The target is a bacterial thioesterase domain-containing protein.

Target sequence: MLSTEQMNAHTRNTLVGHLGIDFTVSEDGYVEATMPVDERTIQSYGYLHGGATIALAETVAGVGTFSIALPDKSCVGMQISASHISSARTGETVVAKGQIIHRGKSTHVWDVNVYAVDDNRLISTIRVTNAIVKNRNPSIFAE

Starting nanobody, numbered sequentially along the chain: EVQLVESGGGLVQAGGSLRLSCVASGIDLEVAAMAWYRQPPGNERDWVATILFDDLWYADSVKGRFTVSRDNAKNTLYLQMNSLEPEDTATYYCWDQNRNIWGQGTLVTVSS

Predicted structure:
């Protein structure tokens, strides 16, 4: 597994850094990251945008699978299913806690639960499926 | 826009050494997952080595003979190949794993 410092550096100049996502735990098959509820992540009424919560969960599962797939395989997202349970307001911080539940040769499935940091309120529960693919160019030997 | 340009390929005798370069533009190699692959004549591309930060991985067939390094100031990835064998003959590609972008390749021919 990549360290949290490596995960943060790897993702800094992407959507992940733009949303203020910060990886805080990295263990084999388990990843945590935080995200602020602020002008970057709110919807028009000042509550955490459900789409931003989904982006956080996909990030946790995606980077987790990426770290496991090193050095010779790629990770692509296949499916996300989200249930948004409660809201978070501007000024709060949320934490995504991702646990791999299926570690197959061609697919990983992650459970990612998102909580409010201050009171441990369940914000969302999210299932992420990632495909693991061999790194190949189109064959130059095809007929 | 991202581009990867390999160079340094050529003809070399068995037991010889060669250094390949991959110059990147549009990406920051310091934080990118970068790899070398090779395609022997008539075969699929094979993984050779990967670098991410200070972590290095090598295929068993090249361990101890090949070394990957990076020059962040020049945004250039290197593959130092020592003790070359005829089986190392291939087109060598650098690859940005995150963006799935390949260079055009540089041919290495190892004569016996």
């Amino acid at each position: 597994m990549l360290s949290t410092e490596q995960m943060n550096a790897h993702t800094r100049n992407t959507l992940v850094g733009h949303l203020g996502i910060d990886f805080t735990v990295s263990e084999d098959g388990y990843v945590e990251a935080t995200m602020p509820v602020d002008e970057r992540t709110i919807q028009s009424y000042g509550y955490l945008h459900g789409g931003a919560t989904i982006a956080l969960a996909e990030t946790v599962a995606g980077v987790g699978t990426f770290s496991i797939a090193l050095p010779d395989k790629s990770c692509v997202g296949m499916q996300i299913s989200a249930s948004h349970i409660s809201s978070a307001r501007t000024g709060e911080t949320v934490v995504a806690k991702g646990q791999i539940i299926h570690r197959g040769k061609s697919t990983h499935v992650w459970d990612v639960n998102v909580y409010a940091v201050d009171d441990n309120r369940l914000i969302s529960t999210i299932r992420v499926t990632n495909a693991i693919v061999k790194n190949r160019n189109p064959s130059i030997f095809a007929e | 826009e991202v581009q990867l340009v390999e160079s340094g390929g050529g003809l070399v005798q068995a037991g010889g050494s060669l250094r390949l370069s991959c110059v990147a533009s549009g990406i920051d190699l310091e934080v990118a997952a970068m790899a070398w692959y090779r395609q022997p004549p008539g075969n699929e591309r094979d993984w050779v080595a990967t670098i991410l930060f200070d972590d290095l991985w090598y295929a068993d067939s090249v361990k101890g003979r090949f070394t990957v390094s990076r020059d962040n100031a020049k945004n250039t990835l290197y593959l130092q190949m020592n003790s070359l064998e005829p089986e190392d003959t291939a087109t060598y590609y650098c690859w940005d794993q995150n963006r799935n972008i390949w260079g055009q390749g540089t041919l290495v021919t190892v004569s016996s």

All structures and outcomes here come from computational prediction, not measurement, and real binding may differ.

## Step 1: p.Ala33Leu

In the binder's CDR1, p.Ala33Leu is predicted to weaken binding. Ala33 rests against the target's Phe66, and with leucine the nanobody can no longer be placed confidently. An aromatic ring is normally a good partner for leucine, so the likely problem is space: there may be room for little more than a methyl group.

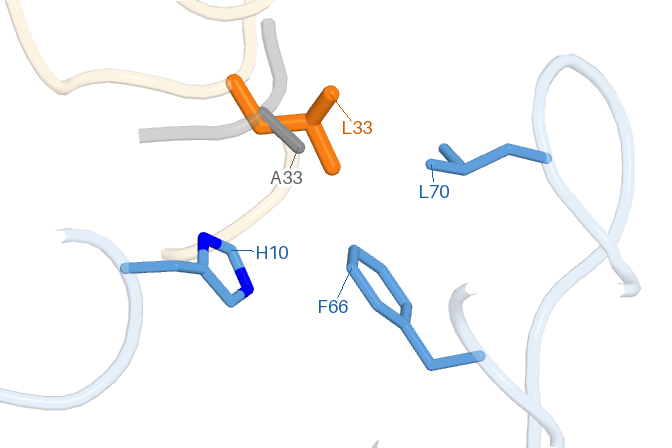
p.Ala33Leu beside target His10, Phe66 and Leu70, with the old side chain gray, the new one orange and target residues blue. Each close-up shows one of several predicted models, with close polar atoms joined by dashes; some don't hold up in repeat predictions, and the text doesn't count them.

## Step 2: p.Thr50Val

The CDR2 substitution p.Thr50Val ranks lower than the starting design. Thr50 lies against the target's Pro71 and hydrogen-bonds to its backbone. Valine has nearly the same shape but swaps the hydroxyl for a methyl, and the binding mode becomes uncertain. That suggests the hydrogen bond matters.

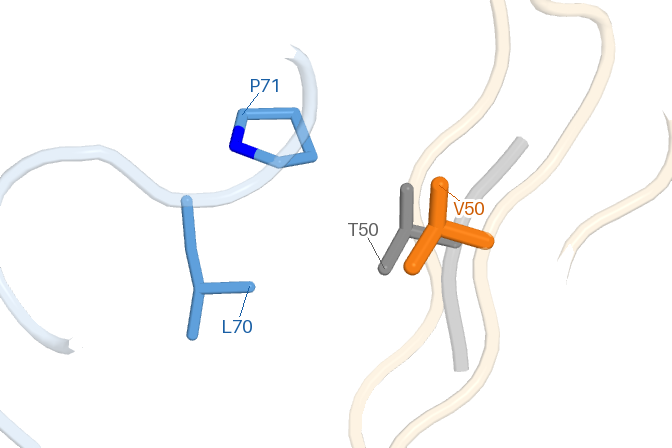
p.Thr50Val with target Leu70 and Pro71.

## Step 3: p.Leu52Pro

Also in CDR2, p.Leu52Pro is predicted to diminish binding sharply. Leu52 sits in a hydrophobic patch formed by the target's Leu2, Phe66 and Leu70, while the proline variant has no reliable placement. Proline probably cannot reach far enough into the patch, and its ring may also distort the loop.

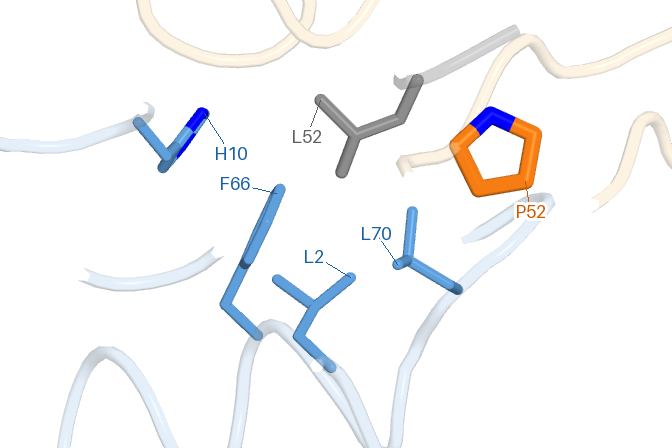
p.Leu52Pro, overlaid on the earlier design's pose, with target Leu2, His10, Phe66 and Leu70.

## Step 4: p.Phe53Met

p.Phe53Met, in CDR2, is predicted to be neutral. Methionine covers the same helical target residues as phenylalanine, Gln6 and Ala9, so an aromatic ring seems unnecessary. The binder's Trp47 also gains a hydrogen bond to the backbone of target Pro71, without a net benefit. Phe53 stays.

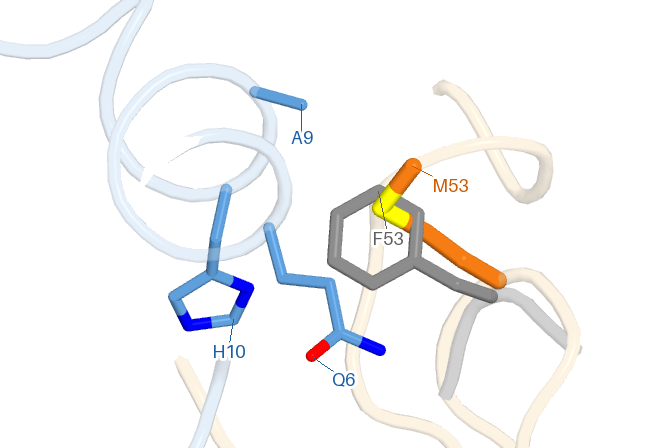
p.Phe53Met with target Gln6, Ala9 and His10.

## Step 5: p.Leu52Arg

With p.Leu52Arg, the design ranks far lower. Leucine's contacts with target Leu2, Phe66 and Leu70 give way to an unresolved binding mode. Burying a long, charged side chain among nonpolar groups is costly, which is a plausible explanation.

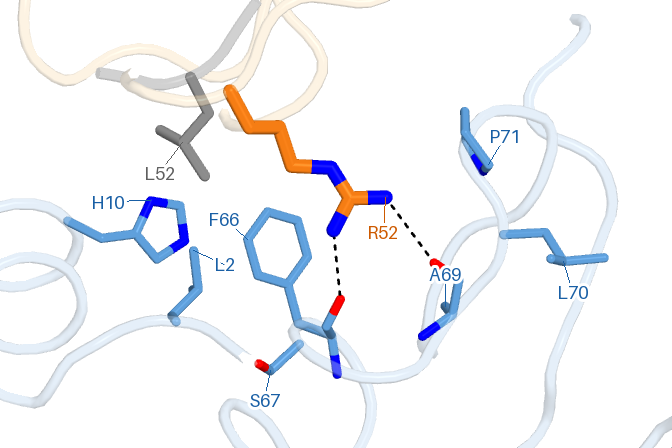
p.Leu52Arg with target Leu2, His10, Phe66, Ser67, Ala69, Leu70 and Pro71.

## Step 6: p.Thr50Gly

p.Thr50Gly is predicted to be strongly deleterious, and no dependable complex emerges. Glycine removes both threonine's hydroxyl and the carbon atoms that lie against target Pro71. Valine kept the bulk and fared less badly, so shape and hydrogen bonding probably both contribute.

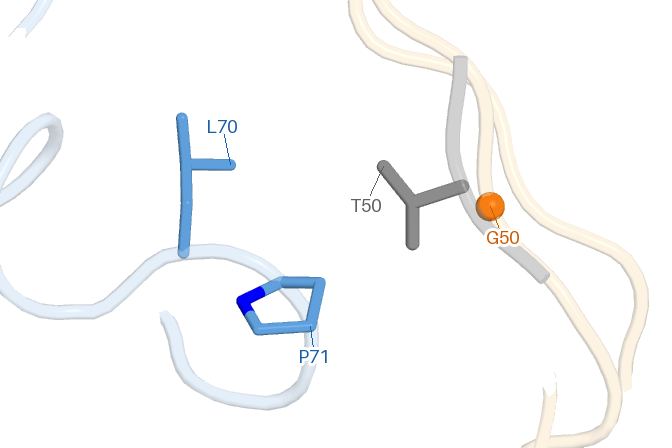
p.Thr50Gly with target Leu70 and Pro71.

## Step 7: p.Gln97Val

In CDR3, p.Gln97Val is predicted to weaken binding. Gln97 touches the target's Phe66 and hydrogen-bonds to the backbone of its Lys73. Valine is shorter and has no amide to make that bond, which may be why the nanobody's position becomes doubtful.

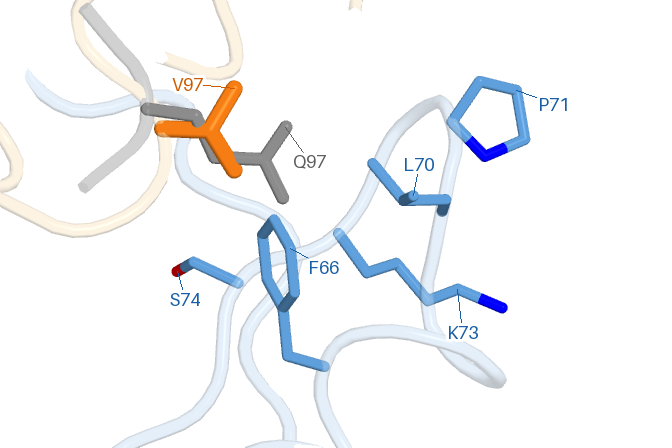
p.Gln97Val with target Phe66, Leu70, Pro71, Lys73 and Ser74.

## Step 8: p.Asn98Phe

The CDR3 substitution p.Asn98Phe leaves the ranking about where it was. Asn98 hydrogen-bonds to target His10, whereas phenylalanine leans against both His10 and Phe66. Elsewhere, binder Glu44 gains close contact with target Arg136 and binder Trp95 with target Ser74, but binder Leu52 loses touch with Phe66. The gains and losses appear to cancel, and Asn98 is retained.

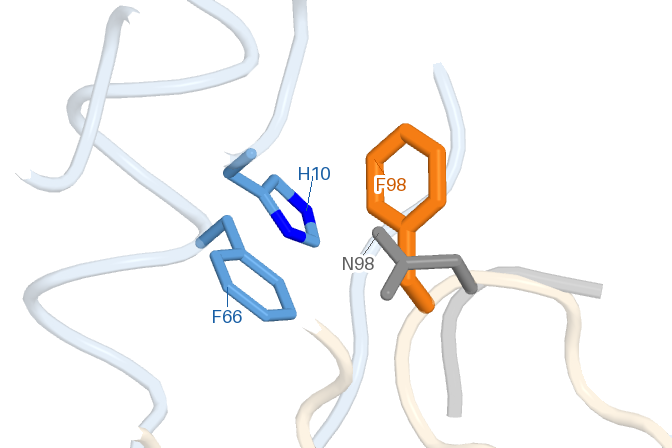
p.Asn98Phe with target His10 and Phe66.

## Step 9: p.Phe53Trp

p.Phe53Trp is predicted to diminish binding greatly. Phenylalanine and methionine both fit against target Gln6 and Ala9, but tryptophan yields no trustworthy arrangement. Its rigid double ring is probably too large for the space beside this helix.

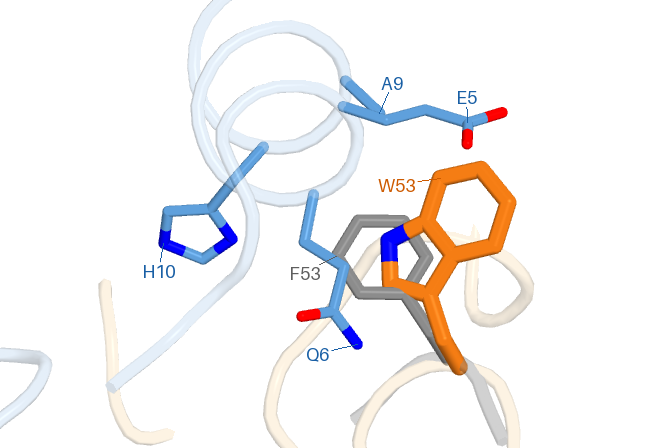
p.Phe53Trp with target Glu5, Gln6, Ala9 and His10.

## Step 10: p.Asp55Ser

In CDR2, p.Asp55Ser is predicted to be neutral. Asp55 only grazes the target's Gln6, and the shorter serine makes no consistent contact. Losing the negative charge seems to cost little at this edge of the interface, but the substitution is not kept.

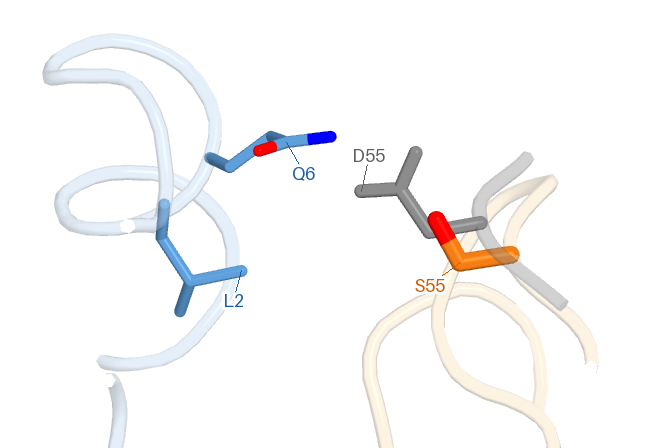
p.Asp55Ser with target Leu2 and Gln6.

## Step 11: p.Asp55Asn

The design with p.Asp55Asn ranks about level with the best design so far, which is still the starting one. Asparagine keeps aspartate's size without its charge and brushes target Leu2 as well as Gln6. Those contacts are apparently too faint to matter, and Asp55 remains.

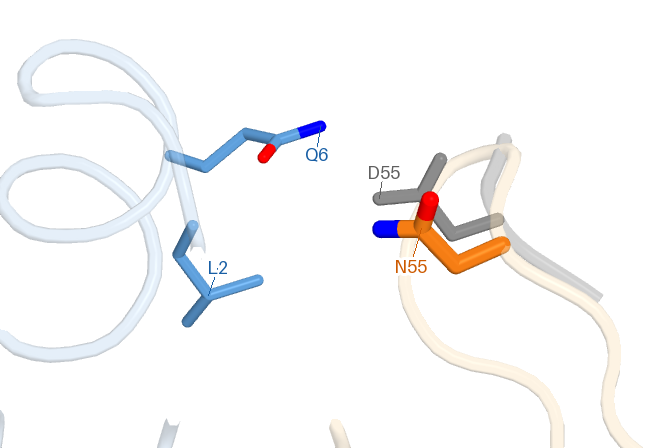
p.Asp55Asn with target Leu2 and Gln6.

## Step 12: p.Leu52Met

p.Leu52Met is predicted to strengthen binding. Methionine keeps leucine's contacts with target Leu2 and Phe66, gives up Leu70 and reaches His10. The binder's Val31 also settles against His10, and its Trp95 against target Ser74. A flexible, unbranched, nonpolar side chain may follow the contours of this patch better than leucine does. This becomes the best design so far, and Met52 is carried forward.

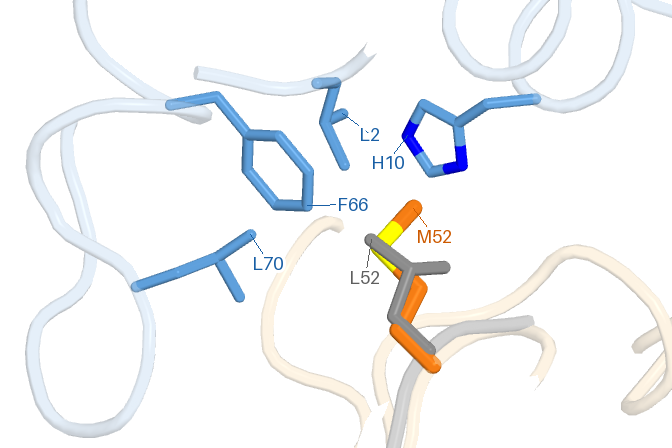
p.Leu52Met with target Leu2, His10, Phe66 and Leu70.

## Step 13: p.Met52Ile

p.Met52Ile ranks far below the best design so far. Where methionine meets target Leu2, His10 and Phe66, isoleucine leaves the complex poorly defined. Since leucine works here too, hydrophobicity alone cannot be enough. Isoleucine branches right next to the backbone, which may crowd the loop or shorten its reach into the patch.

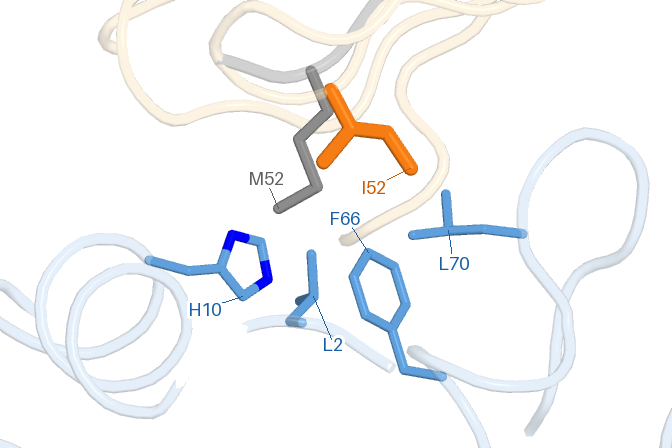
p.Met52Ile, overlaid on the earlier design's pose, with target Leu2, His10, Phe66 and Leu70.

## Step 14: p.Thr50Ile

On the Met52 background, p.Thr50Ile is predicted to weaken binding markedly, with no convincing placement of the nanobody. Like valine and glycine, isoleucine lacks threonine's hydroxyl for bonding to the backbone of target Pro71. It also adds bulk, which may compound the loss.

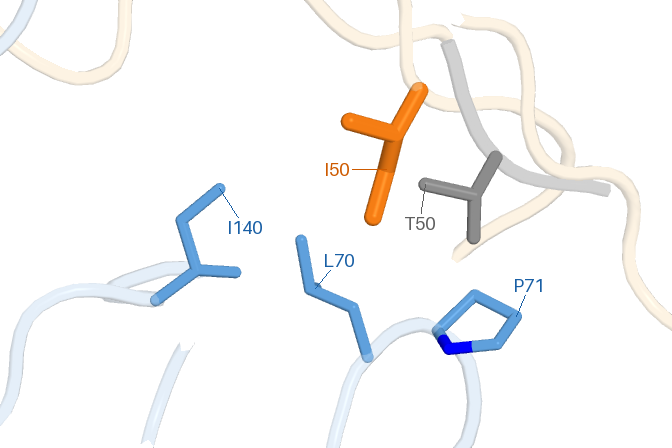
p.Thr50Ile with target Leu70, Pro71 and Ile140.

## Step 15: p.Val31Gln

In CDR1, p.Val31Gln is predicted to be highly deleterious. Val31 nestles against target Ala9 and His10 while its own backbone hydrogen-bonds to His10. With glutamine, the binding mode is unclear. A longer, polar side chain may not fit so close to the helix, and could pull the backbone bond apart.

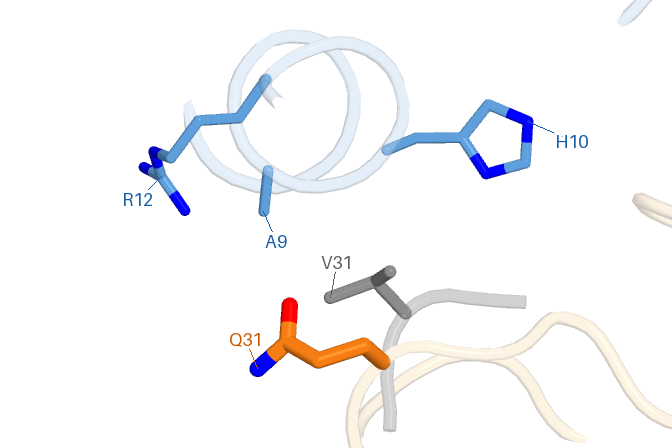
p.Val31Gln with target Ala9, His10 and Arg12.

## Step 16: p.Val31Met

p.Val31Met ranks much lower than the best design so far. Methionine is nonpolar like valine, yet no credible arrangement replaces the snug fit against target Ala9 and His10. This points to length or shape, more than polarity, as the constraint at binder position 31.

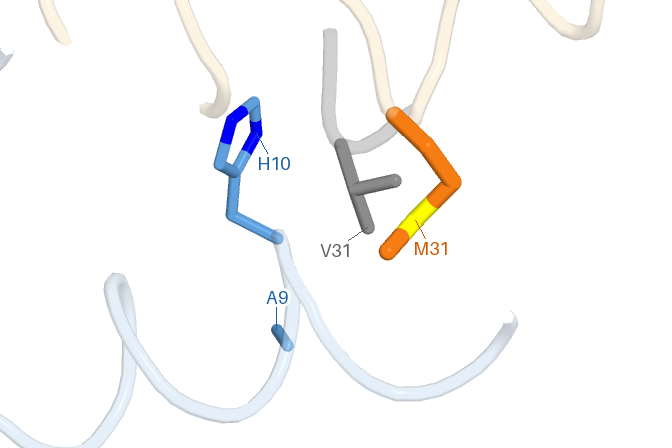
p.Val31Met with target Ala9 and His10.

## Step 17: p.Val31Lys

A large drop in binding is predicted for p.Val31Lys. Valine's contacts with target Ala9 and His10 again give way to an uncertain complex. Lysine's charge may be unwelcome near the target's Arg12, but the simpler inference is that all three replacements are too long.

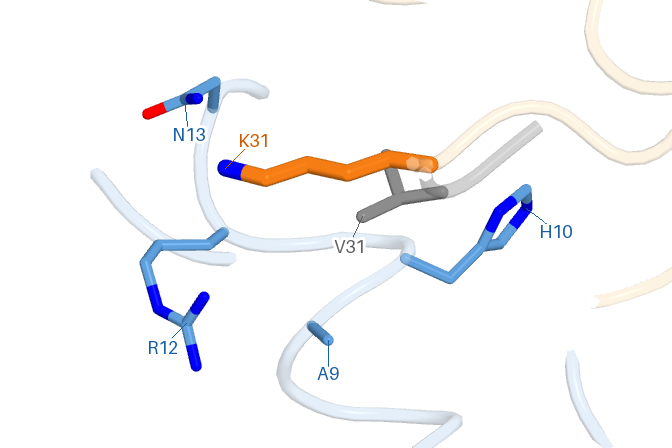
p.Val31Lys, overlaid on the earlier design's pose, with target Ala9, His10, Arg12 and Asn13.

## Step 18: p.Trp95Leu

At the base of CDR3, p.Trp95Leu is predicted to boost binding. Tryptophan touches target Ser74 and Asn135, while leucine keeps only Asn135. Around it, binder Arg45 gains a hydrogen bond to target Asn137, binder Phe53 reaches target Leu2, and binder Gln97 trades contact with target Phe66 for Asn135. The smaller side chain may let the neighboring residues settle closer to the target. Leu95 is kept.

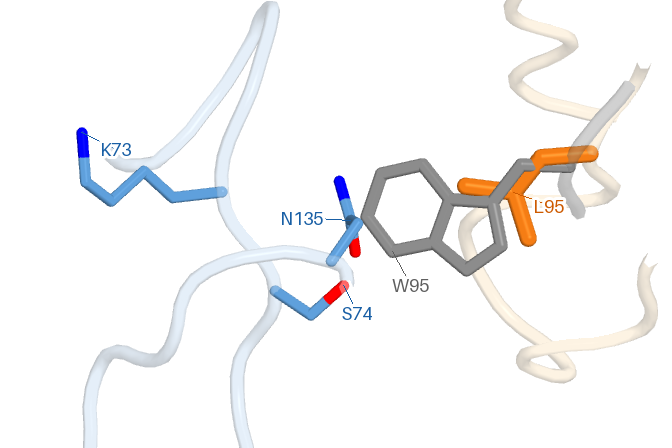
p.Trp95Leu with target Lys73, Ser74 and Asn135.

## The resulting design and what the target favors

The best design overall combines p.Leu52Met and p.Trp95Leu. It ranks far higher than the starting nanobody, although its predicted interface is only moderately confident.

Final sequence: EVQLVESGGGLVQAGGSLRLSCVASGIDLEVAAMAWYRQPPGNERDWVATIMFDDLWYADSVKGRFTVSRDNAKNTLYLQMNSLEPEDTATYYCLDQNRNIWGQGTLVTVSS

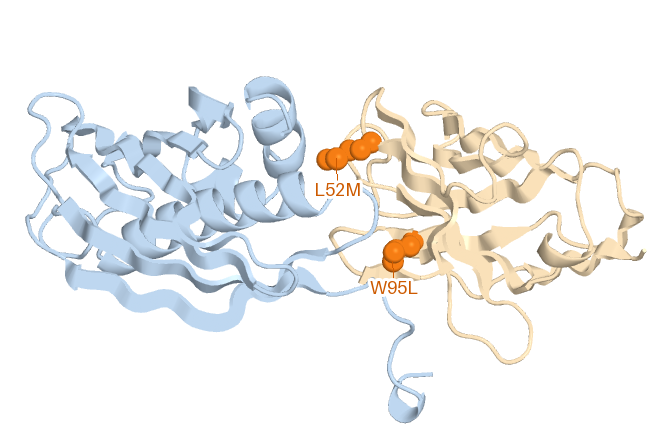
The final complex, with the target pale blue, the binder pale orange and side chains that differ from the start as orange spheres.

Around the target's Leu2, Ala9, His10 and Phe66, the predictions favor nonpolar side chains of closely matched size. The binder does best with compact Val31 and Ala33, flexible Met52, and phenylalanine or methionine at 53. They argue against long side chains at 31, leucine at 33, tryptophan at 53, and proline, arginine or isoleucine at 52.

Along the target's stretch from Pro71 to Ser74, the predictions favor polar groups that can bond to the backbone. Binder Thr50 bonds to Pro71, and binder Gln97 ends up bonding to Pro71, Lys73, Ser74 and also Asn135. Every replacement tried at these two positions removes the polar group and ranks lower. At binder position 95, beside target Asn135, leucine is preferred over the bulkier tryptophan.

The binder's framework also carries part of the modelled interface. Tyr37 bonds to target Asp72 and Asn135, Glu44 and Arg45 form salt bridges with target Arg136 and Glu143 respectively, and Trp102 lies along target Asn135, Arg136 and Pro138. Binder Trp47, together with Trp57 of CDR2, covers target Pro71. None of these was varied, so their individual importance is untested.

Binder positions 55 and 98 look more forgiving, with no predicted gain from the substitutions tried. Overall, the predictions favor preserving the hydrogen bonds to the target's backbone and avoiding extra bulk where the binder already sits close.